# Shaping a minibinder for a Bacillota HPt domain

The target is an HPt domain-containing protein from Bacillota, and the sequence used here may be just one domain of it. The binding site is mostly helical, with hydrophobic side chains lying among charged and polar ones.

Target sequence: MSLKECYVKLGGDYEEVLARLFSEDMVRRFLKKFLSDGTYRLLLEKLSSEDYPEAFRAAHTLKGVCENLGLSDLCKSSSMLTEALRAGERPENLDVLIAQVCTNYEQAVSAIQMLTGC

Starting minibinder, 92 residues: GSSSSSSASSSAGSEALKRELKALLAKYAKLREALKRRKGSEDKEENERIRRLIKRVKKRLLEALAEEEGQDVVFEIFKEMPAPRLLALASQ

Co-folded model of the target and the binder:
């Protein structure tokens, strides 16, 4: 699978990401680091423990990483969750927001794993 | 008196690298944006000057990224600073 095909699955702009991250080799390396990054697991952990201030911080970090790496579908769902958690309290639509993030995260991991062979 | 600066210099070295790479990333983003805004400009000499600066900054970034430590530091910067924030930093 090509890097361009990977970014179609991620909902991102491949040419912009390539220009931002210098080379295809660097894009591949940063996507690998995303696979091993603990931010998503931390988000789920804080949500499950109802620690919404810490869940907010994890969601905000996830949004930022996704923006820089061009994981645009996951960036959108992470952004929606981040805004819903900003007050530090349980939002009414939390289950829908979590489901969207989890779906986009699984899609992103699947695409990156096919690209990198991890 | 004690000379116990070794631990501090290790920590100071890591923070200095992070500051340096943050500044280089911001400069790279600013220069690329400047060239994008000049699309169609008749001042070809200035456009070429900007392209040379971009190549120079990119070379320095790629030298740092040749090592795993540099890659890890840049990844942490990405976690802390979304792309719009990097552009804002370069404008100050």
């Amino acid at each position: 699978m090509s890097l361009k095909e990977c970014y179609v699955k991620l909902g991102g702009d491949y040419e912009e990401v390539l220009a931002r991250l210098f080379s295809e080799d660097m894009v591949r390396r940063f996507l690998k680091k995303f696979l091993s990054d603990g931010t998503y697991r931390l988000l789920l952990e804080k949500l499950s423990s109802e620690d919404y201030p810490e869940a907010f911080r994890a969601a905000h970090t996830l949004k930022g990483v996704c923006e820089n790496l061009g994981l645009s579908d996951l960036c959108k769902s992470s952004s929606m969750l981040t805004e819903a958690l900003r007050a530090g309290e349980r939002p009414e639509n939390l289950d829908v927001l979590i489901a969207q993030v989890c779906t986009n995260y699984e899609q992103a991991v699947s695409a990156i794993q096919m690209l990198t062979g991890c | 008196g004690s000379s116990s600066s070794s631990s501090a210099s290790s920590s100071a070295g890591s923070e200095a690298l992070k500051r340096e790479l943050k500044a280089l990333l911001a400069k790279y983003a600013k220069l690329r944006e400047a060239l994008k805004r000049r699309k169609g400009s008749e001042d070809k000499e200035e456009n070429e000057r900007i392209r040379r600066l971009i190549k120079r900054v990119k070379k320095r970034l790629l030298e740092a990224l040749a090592e795993e430590e540099g890659q890890d530091v840049v990844f942490e910067i990405f976690k802390e600073m979304p792309a719009p924030r990097l552009l804002a930093l370069a404008s100050q």

In the starting complex, binder helices 1 and 2 gather around target Phe22. Helix 3 lays Phe75 and Phe78 on a hydrophobic patch that includes target Phe30, Phe34, Val65 and Leu69, and forms salt bridges with target Lys33 and Asp37. The binder's backbone hydrogen-bonds to target Asn68.

All structures and binding outcomes here are computational estimates, and none has been measured. Each trial mutates the current lead, the best design so far, and is compared with it.

## Trial 1

What does Leu65Tyr/Phe78Ser/Pro84Ala do to the starting design?

Predicted affinity is far lower, and the variant cannot be placed reliably on the target. Binder Phe78 ordinarily rests against target Leu21, Phe30, Asn68 and Leu69. A small, polar serine would probably leave that surface uncovered, though the other mutations may share the blame.

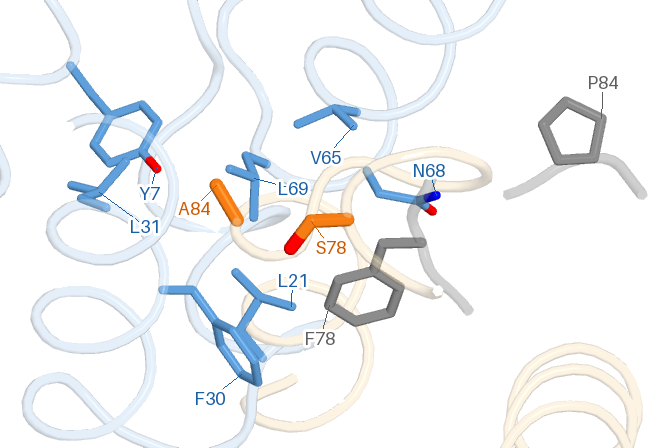
Phe78Ser/Pro84Ala is overlaid on the earlier pose near target Leu21, Phe30 and Asn68, with old side chains gray, new ones orange and target residues blue. In every panel, a dashed line is a polar contact in that particular model; the description keeps to bonds found in a majority of the models.

## Trial 2

How does Leu61His/Leu65Tyr/Pro82Arg fare?

It is expected to be a much weaker binder, and no dependable complex emerges. In the current lead, both leucines touch target Phe22, while binder Pro82 only grazes the target. More polar side chains may make a poorer seat for that phenyl ring.

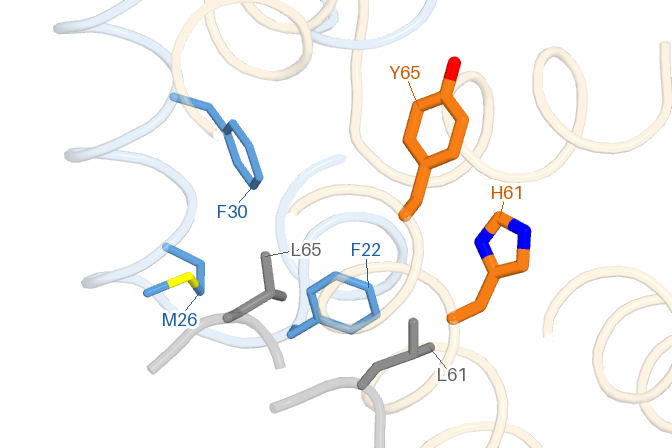
Leu61His/Leu65Tyr is overlaid on the earlier pose beside target Phe22, Met26 and Phe30.

## Trial 3

Is Tyr28Leu/Leu62Asn/Phe75Val expected to help or hurt?

It is expected to hurt badly. Binder Leu28 still touches target Phe22 but lacks the hydroxyl to bond with the backbone of target Ala19, and binder Asn62 loses hold of that same ring. Binder Val75 keeps target Phe30 and Lys33 but falls short of Phe34, Asp37 and Val65. Thinner packing in both regions is the likely cause.

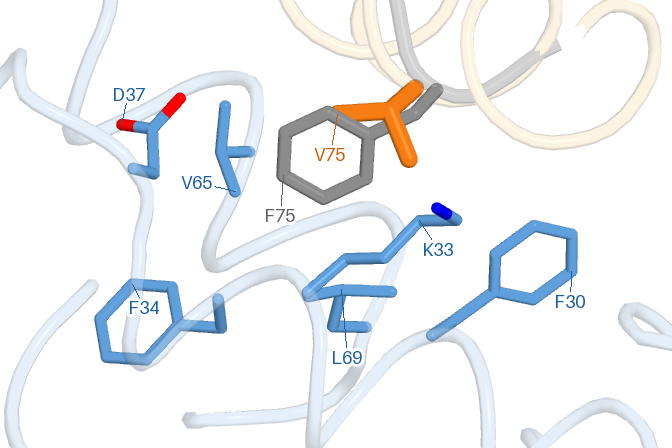
Phe75Val is shown with target Phe30, Lys33, Phe34 and Val65.

## Trial 4

What follows from Leu65Tyr/Phe75Arg/Pro84Lys?

By the model, the variant is far less likely to bind, and its placement is uncertain. Arginine would bring a charge to where binder Phe75 meets target Phe30 and Phe34, which is plausibly costly. Leu65Tyr also recurs here, but has not been tested alone.

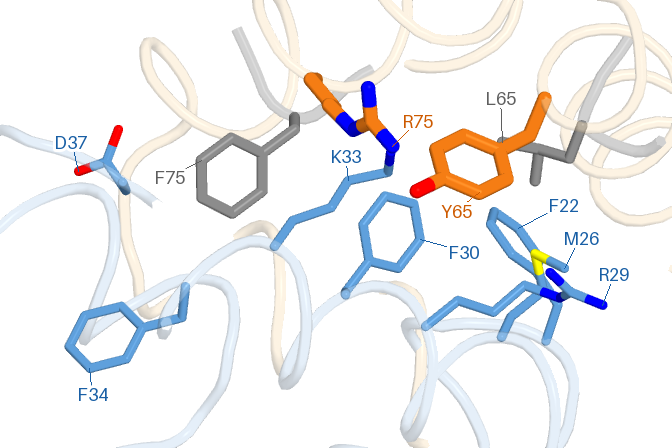
Leu65Tyr/Phe75Arg is overlaid on the earlier pose near target Phe22, Phe30 and Lys33.

## Trial 5

Where does Arg32His/Phe75Glu/Lys79Thr leave predicted affinity?

It ends up much lower, with no trustworthy arrangement of the chains. The mutations remove the binder's salt-bridge partners for target Glu16 and Asp37, and swap a hydrophobic ring for an acid near the latter. Lost attraction and new repulsion could both contribute.

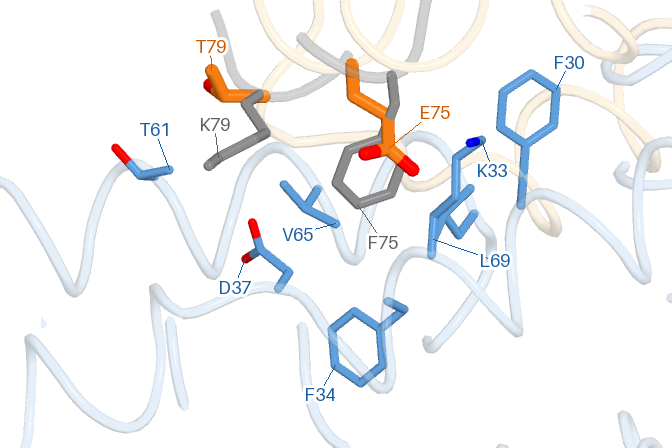
Phe75Glu/Lys79Thr is overlaid on the earlier pose near target Phe34, Asp37 and Val65.

## Trial 6

How does Ala29Phe/Gln71Glu/Phe78Leu compare with the current lead?

It is a poorer predicted binder. Binder Phe29 gains contact with target Arg20, and binder Glu71 forms salt bridges with target Arg29 and Lys33. However, binder Leu78 gives up target Leu21 and Leu69, and binder Glu76 comes near the like-charged target Asp37. These mixed changes do not single out a cause.

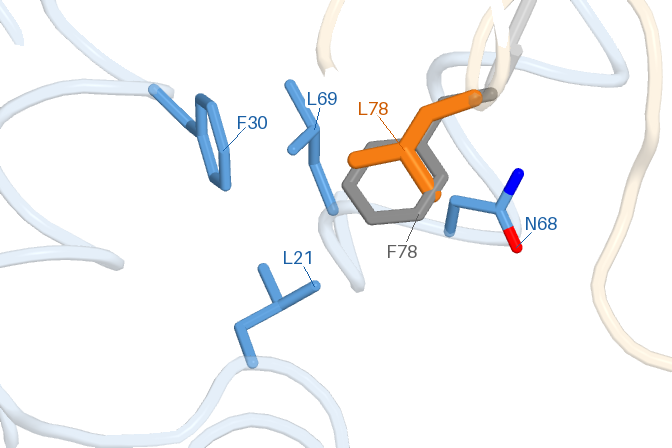
Phe78Leu is shown with target Leu21, Phe30, Asn68 and Leu69.

## Trial 7

What is the effect of Tyr28Phe/Asp72Glu/Lys79Ile?

The combination is expected to hurt. Binder Phe28 lies against target Arg20 and Phe22 but loses the hydrogen bond to Ala19. Binder Glu72 only brushes target Lys33, and binder Ile79 keeps target Val65 without the salt bridge to Asp37. Hydrophobic contact seems not to make up for the lost polar pairings.

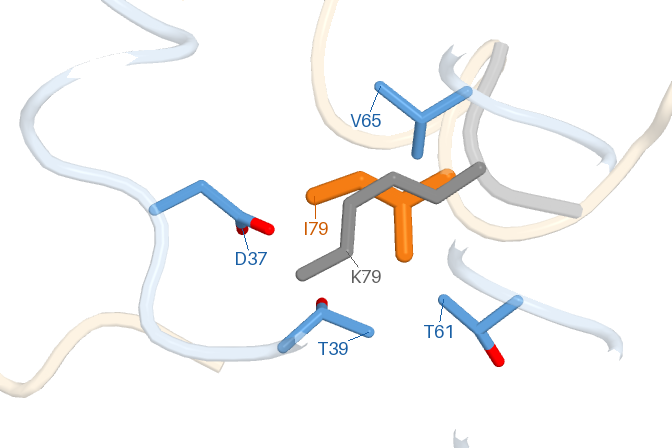
Lys79Ile is shown with target Asp37, Thr39, Thr61 and Val65.

## Trial 8

What happens with Leu25Pro/Lys58Phe/Lys79His?

Predicted affinity drops sharply. Neither binder Pro25 nor Phe58 holds a steady contact, and binder Tyr28 lets go of target Ala19 and Phe22, perhaps because proline distorts helix 1. Binder His79 offers target Asp37 a hydrogen bond in place of the salt bridge.

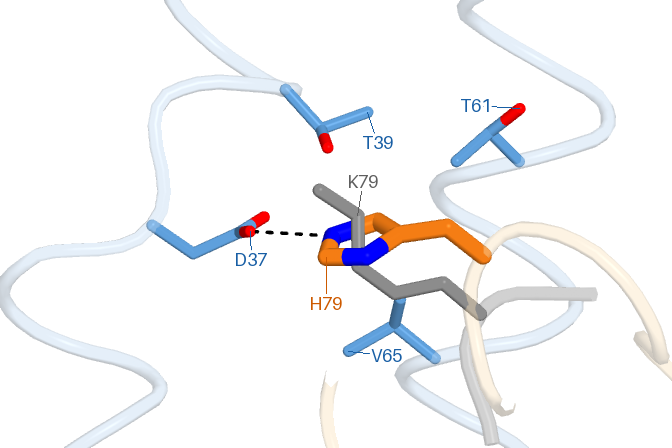
Lys79His is shown with target Asp37, Thr61 and Val65.

## Trial 9

How does the design respond to Leu61Met/Asp72Trp/Phe75Trp?

Predicted affinity is about the same, so the current lead stays. Binder Met61 keeps target Phe22, and binder Trp75 preserves the old ring's contacts while reaching target Leu69 and hydrogen-bonding to Asp37. Binder Trp72 leans on target Lys33 but cannot form the salt bridge. Gains and losses may cancel.

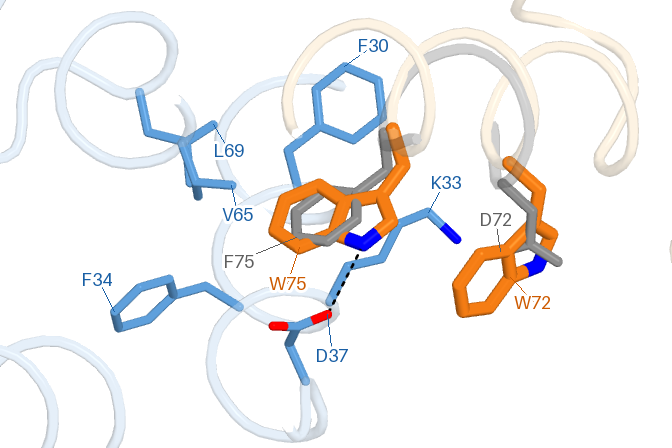
Asp72Trp/Phe75Trp is shown with target Lys33, Phe34, Asp37 and Leu69.

## Trial 10

Is Asp72Leu/Phe75Val/Phe78Tyr a better or poorer predicted binder?

It is a far poorer one, for which the model finds no convincing complex. The mutations remove an acid facing target Lys33, shrink the side chain at binder position 75, and add a hydroxyl near the target's nonpolar Leu21 and Leu69. Any of these could unsettle the docking of helix 3.

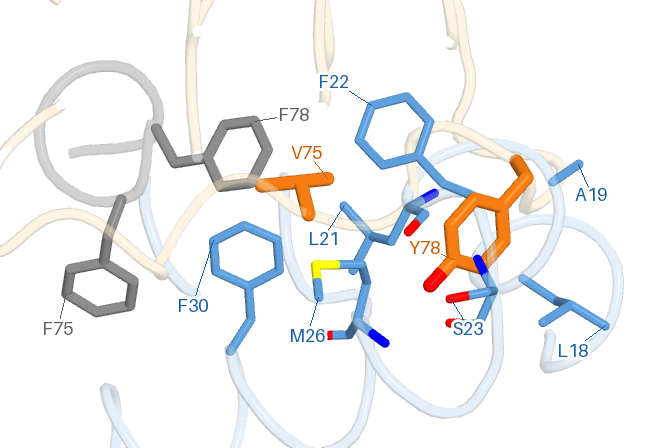
Phe75Val/Phe78Tyr is overlaid on the earlier pose with target Leu21, Phe22, Met26 and Phe30.

## Trial 11

What comes of Leu65Phe/Phe75Pro/Phe78Asn?

The variant is expected to be a much weaker binder, and its contacts cannot be assigned with confidence. Helix 3 loses both rings that cover target Phe30. Proline, lacking a backbone amide hydrogen, may also break the helix.

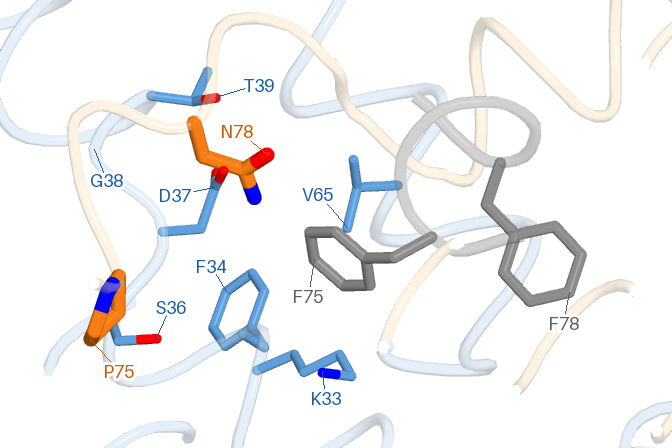
Phe75Pro/Phe78Asn is overlaid on the earlier pose with target Lys33, Phe34, Asp37 and Val65.

## Trial 12

What does the model make of Gln71Glu/Phe75Met/Pro82Gly?

It finds the variant about as likely to bind, and the mutations are not kept. Binder Glu71 gains a salt bridge with target Arg29 and settles against Met26 and Lys33. That may offset binder Met75 losing target Phe30 and Val65. Binder Gly82, like the proline before it, hardly meets the target.

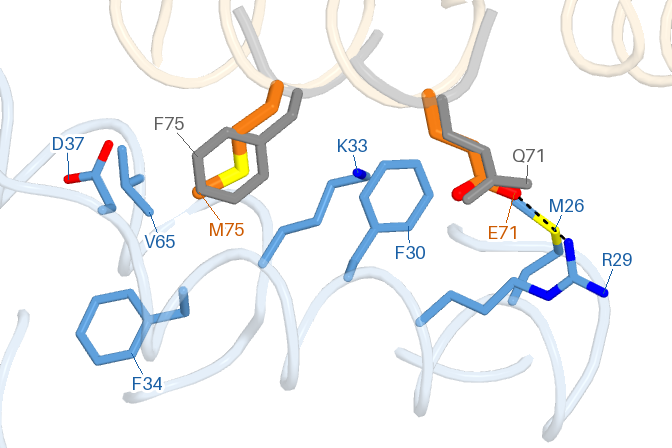
Gln71Glu/Phe75Met is shown with target Met26, Arg29, Lys33 and Phe34.

## Trial 13

How does Lys36Leu/Phe75Tyr/Phe78Ile turn out?

Predicted affinity is lower. Binder Tyr75 hydrogen-bonds to target Asp37 but leaves Phe30 and Val65, while binder Ile78 misses target Leu21 and Leu69. On helix 1, Leu36 has no steady partner, and Tyr28 and Arg32 lose target Ala19. These losses apparently outweigh the new bond and a contact between binder Leu87 and target Arg20.

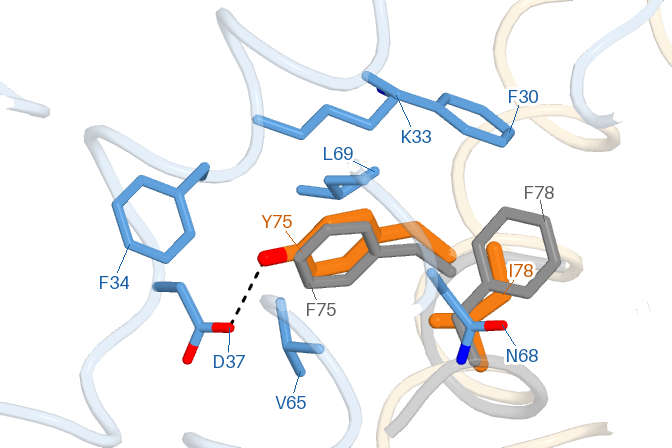
Phe75Tyr/Phe78Ile is shown with target Phe30, Asp37, Val65 and Asn68.

## Trial 14

What should be expected of Leu62Ile/Val74Phe/Lys79Thr?

It is expected to hurt severely, and no reliable binding geometry is found. Binder Val74 already touches target Phe30, so a ring there might crowd the interface. Threonine at binder position 79 also cannot supply the charge that pairs with target Asp37.

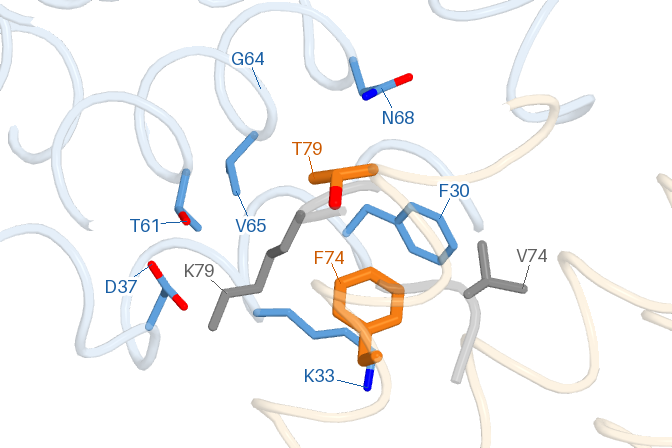
Val74Phe/Lys79Thr is shown with target Phe30, Asp37, Thr61 and Val65.

## Trial 15

Does Ser14Gly/Val74Ala/Pro82Gly make binding more or less likely?

By the model, binding becomes far less likely, with no well-defined complex. Alanine would trim the contact with target Phe30, and the glycines could loosen helix 1 and the loop. Pro82Gly is tolerated in trial 12, which casts some suspicion on the other two mutations.

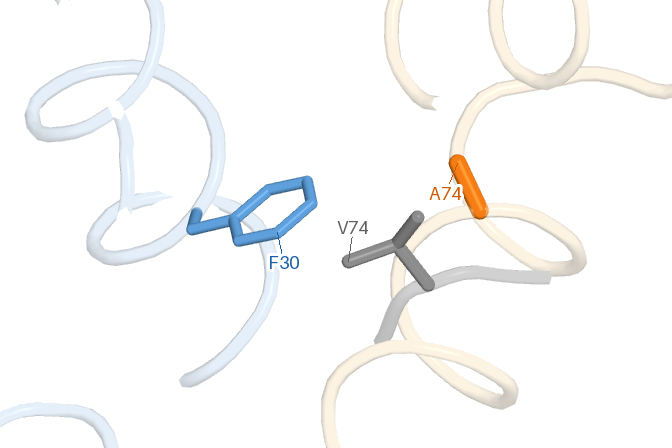
Val74Ala is shown with target Phe30.

## Trial 16

Where does Tyr28Leu/Arg32Phe/Leu65Phe stand against the current lead?

It is a poorer predicted binder. Binder Phe65 adds target Leu21 and Phe30 to its contacts, but binder Leu28 and Phe32 both disengage. Losing the hydrogen bond to target Ala19 and the salt bridge to Glu16 may cost more than the wider packing returns.

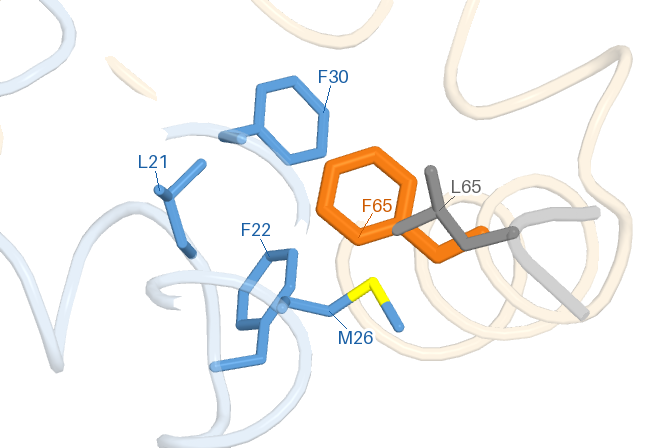
Leu65Phe is shown with target Leu21, Phe22, Met26 and Phe30.

## Trial 17

What results from Ser5Arg/Phe78Leu/Met81Tyr?

Predicted affinity is higher, and this variant becomes the current lead. Binder Leu78 and Tyr81 preserve the backbone hydrogen bonds to target Asn68, while binder Arg5 has no steady contact. Binder Lys79 gains a hydrogen bond to target Thr39, yet position 78 loses target Leu21, Phe30 and Leu69.

The contacts do not readily explain the gain. Phe78Leu and the Thr39 bond both appear in trial 6 as well, with the opposite result, so the accompanying mutations seem to matter.

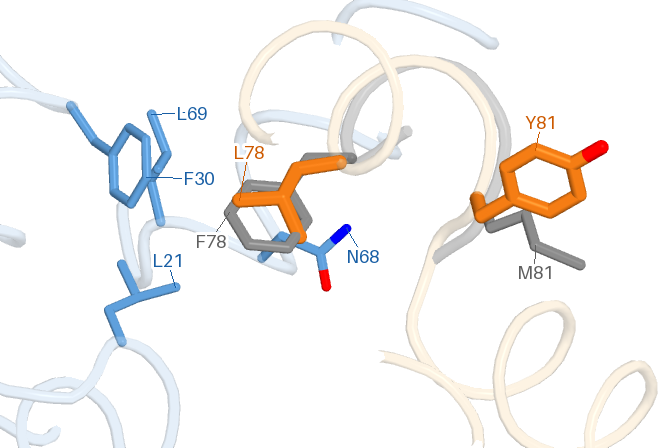
Phe78Leu/Met81Tyr is shown with target Leu21, Phe30, Asn68 and Leu69.

## Trial 18

What does Asp72Gln/Phe75Met/Pro82Gln do to this lead?

It is expected to hurt, so it is set aside. Binder Gln72 reduces the salt bridge with target Lys33 to a hydrogen bond, and binder Met75 loses target Phe34. A new hydrogen bond from binder Gln82 to target His60 seems insufficient compensation. Unlike in trial 12, no added salt bridge accompanies the methionine.

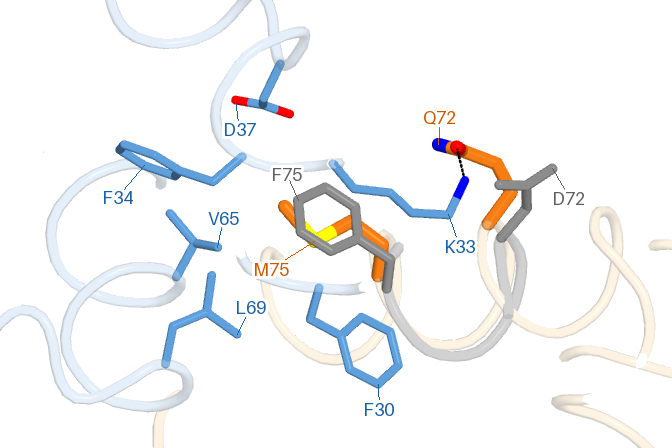
Asp72Gln/Phe75Met is shown with target Phe30, Lys33, Phe34 and Asp37.

## Trial 19

How does Ala23Pro/Leu61Ile/Ala83Pro fare?

It is expected to be a stronger binder and becomes the current lead. Binder Pro83 sits against target Glu67 and Asn68, which alanine only skims, and may also steady the start of helix 4. Binder Ile61 keeps target Phe22, and binder Pro23 makes no steady contact. Pro83 is a plausible source of the gain, although no variant isolates it.

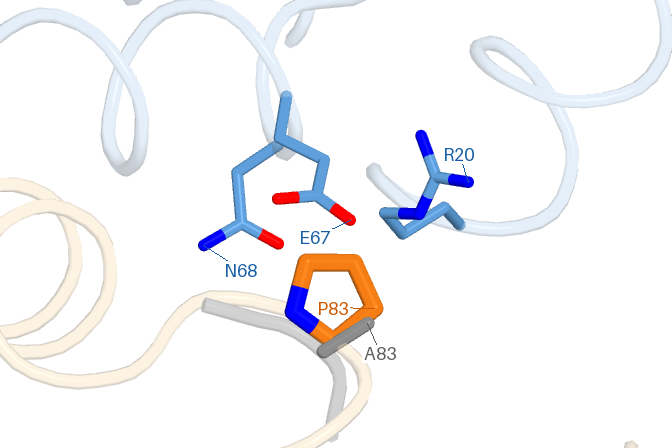
Ala83Pro is shown with target Arg20, Glu67 and Asn68.

## What the target wants

The best predicted binder overall is the trial 19 design, which carries Ser5Arg/Ala23Pro/Leu61Ile/Phe78Leu/Met81Tyr/Ala83Pro relative to the start.

Final sequence: GSSSRSSASSSAGSEALKRELKPLLAKYAKLREALKRRKGSEDKEENERIRRLIKRVKKRILEALAEEEGQDVVFEILKEYPPPRLLALASQ

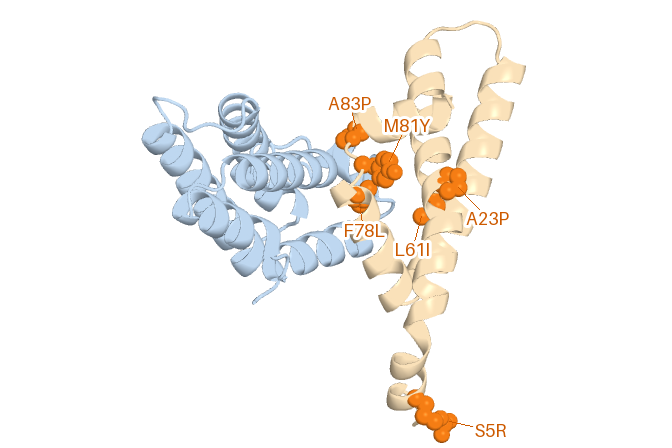
The final complex shows the target in pale blue and the binder in pale orange, with side chains that differ from the start as orange spheres.

Because mutations come in groups, preferences at single positions are inferences. The predictions favor a hydrophobic cradle for target Phe22, built from binder Leu25, Tyr28, Ile61, Leu62, Leu65 and the long side chain of Lys58. Beside it, they favor tyrosine at binder position 28 for the bond to target Ala19, and basic residues at 32 and 36 facing target Glu16.

On helix 3, they favor valine at 74 and a large hydrophobic residue at 75, where phenylalanine is retained and tryptophan or methionine can be tolerated in some combinations. Binder Glu68 and Asp72 complement target Lys33, and binder Lys79 complements target Asp37. Around target Asn68, they favor backbone hydrogen bonds from binder positions 78 and 81, with Leu78, Tyr81 and Pro83 in the best combination.

The predictions disfavor combinations that put small or charged residues at binder position 75, polar residues at 78 or in the cradle, or proline at 25 or 75. They also generally disfavor giving up the salt bridges, even when new contacts form elsewhere.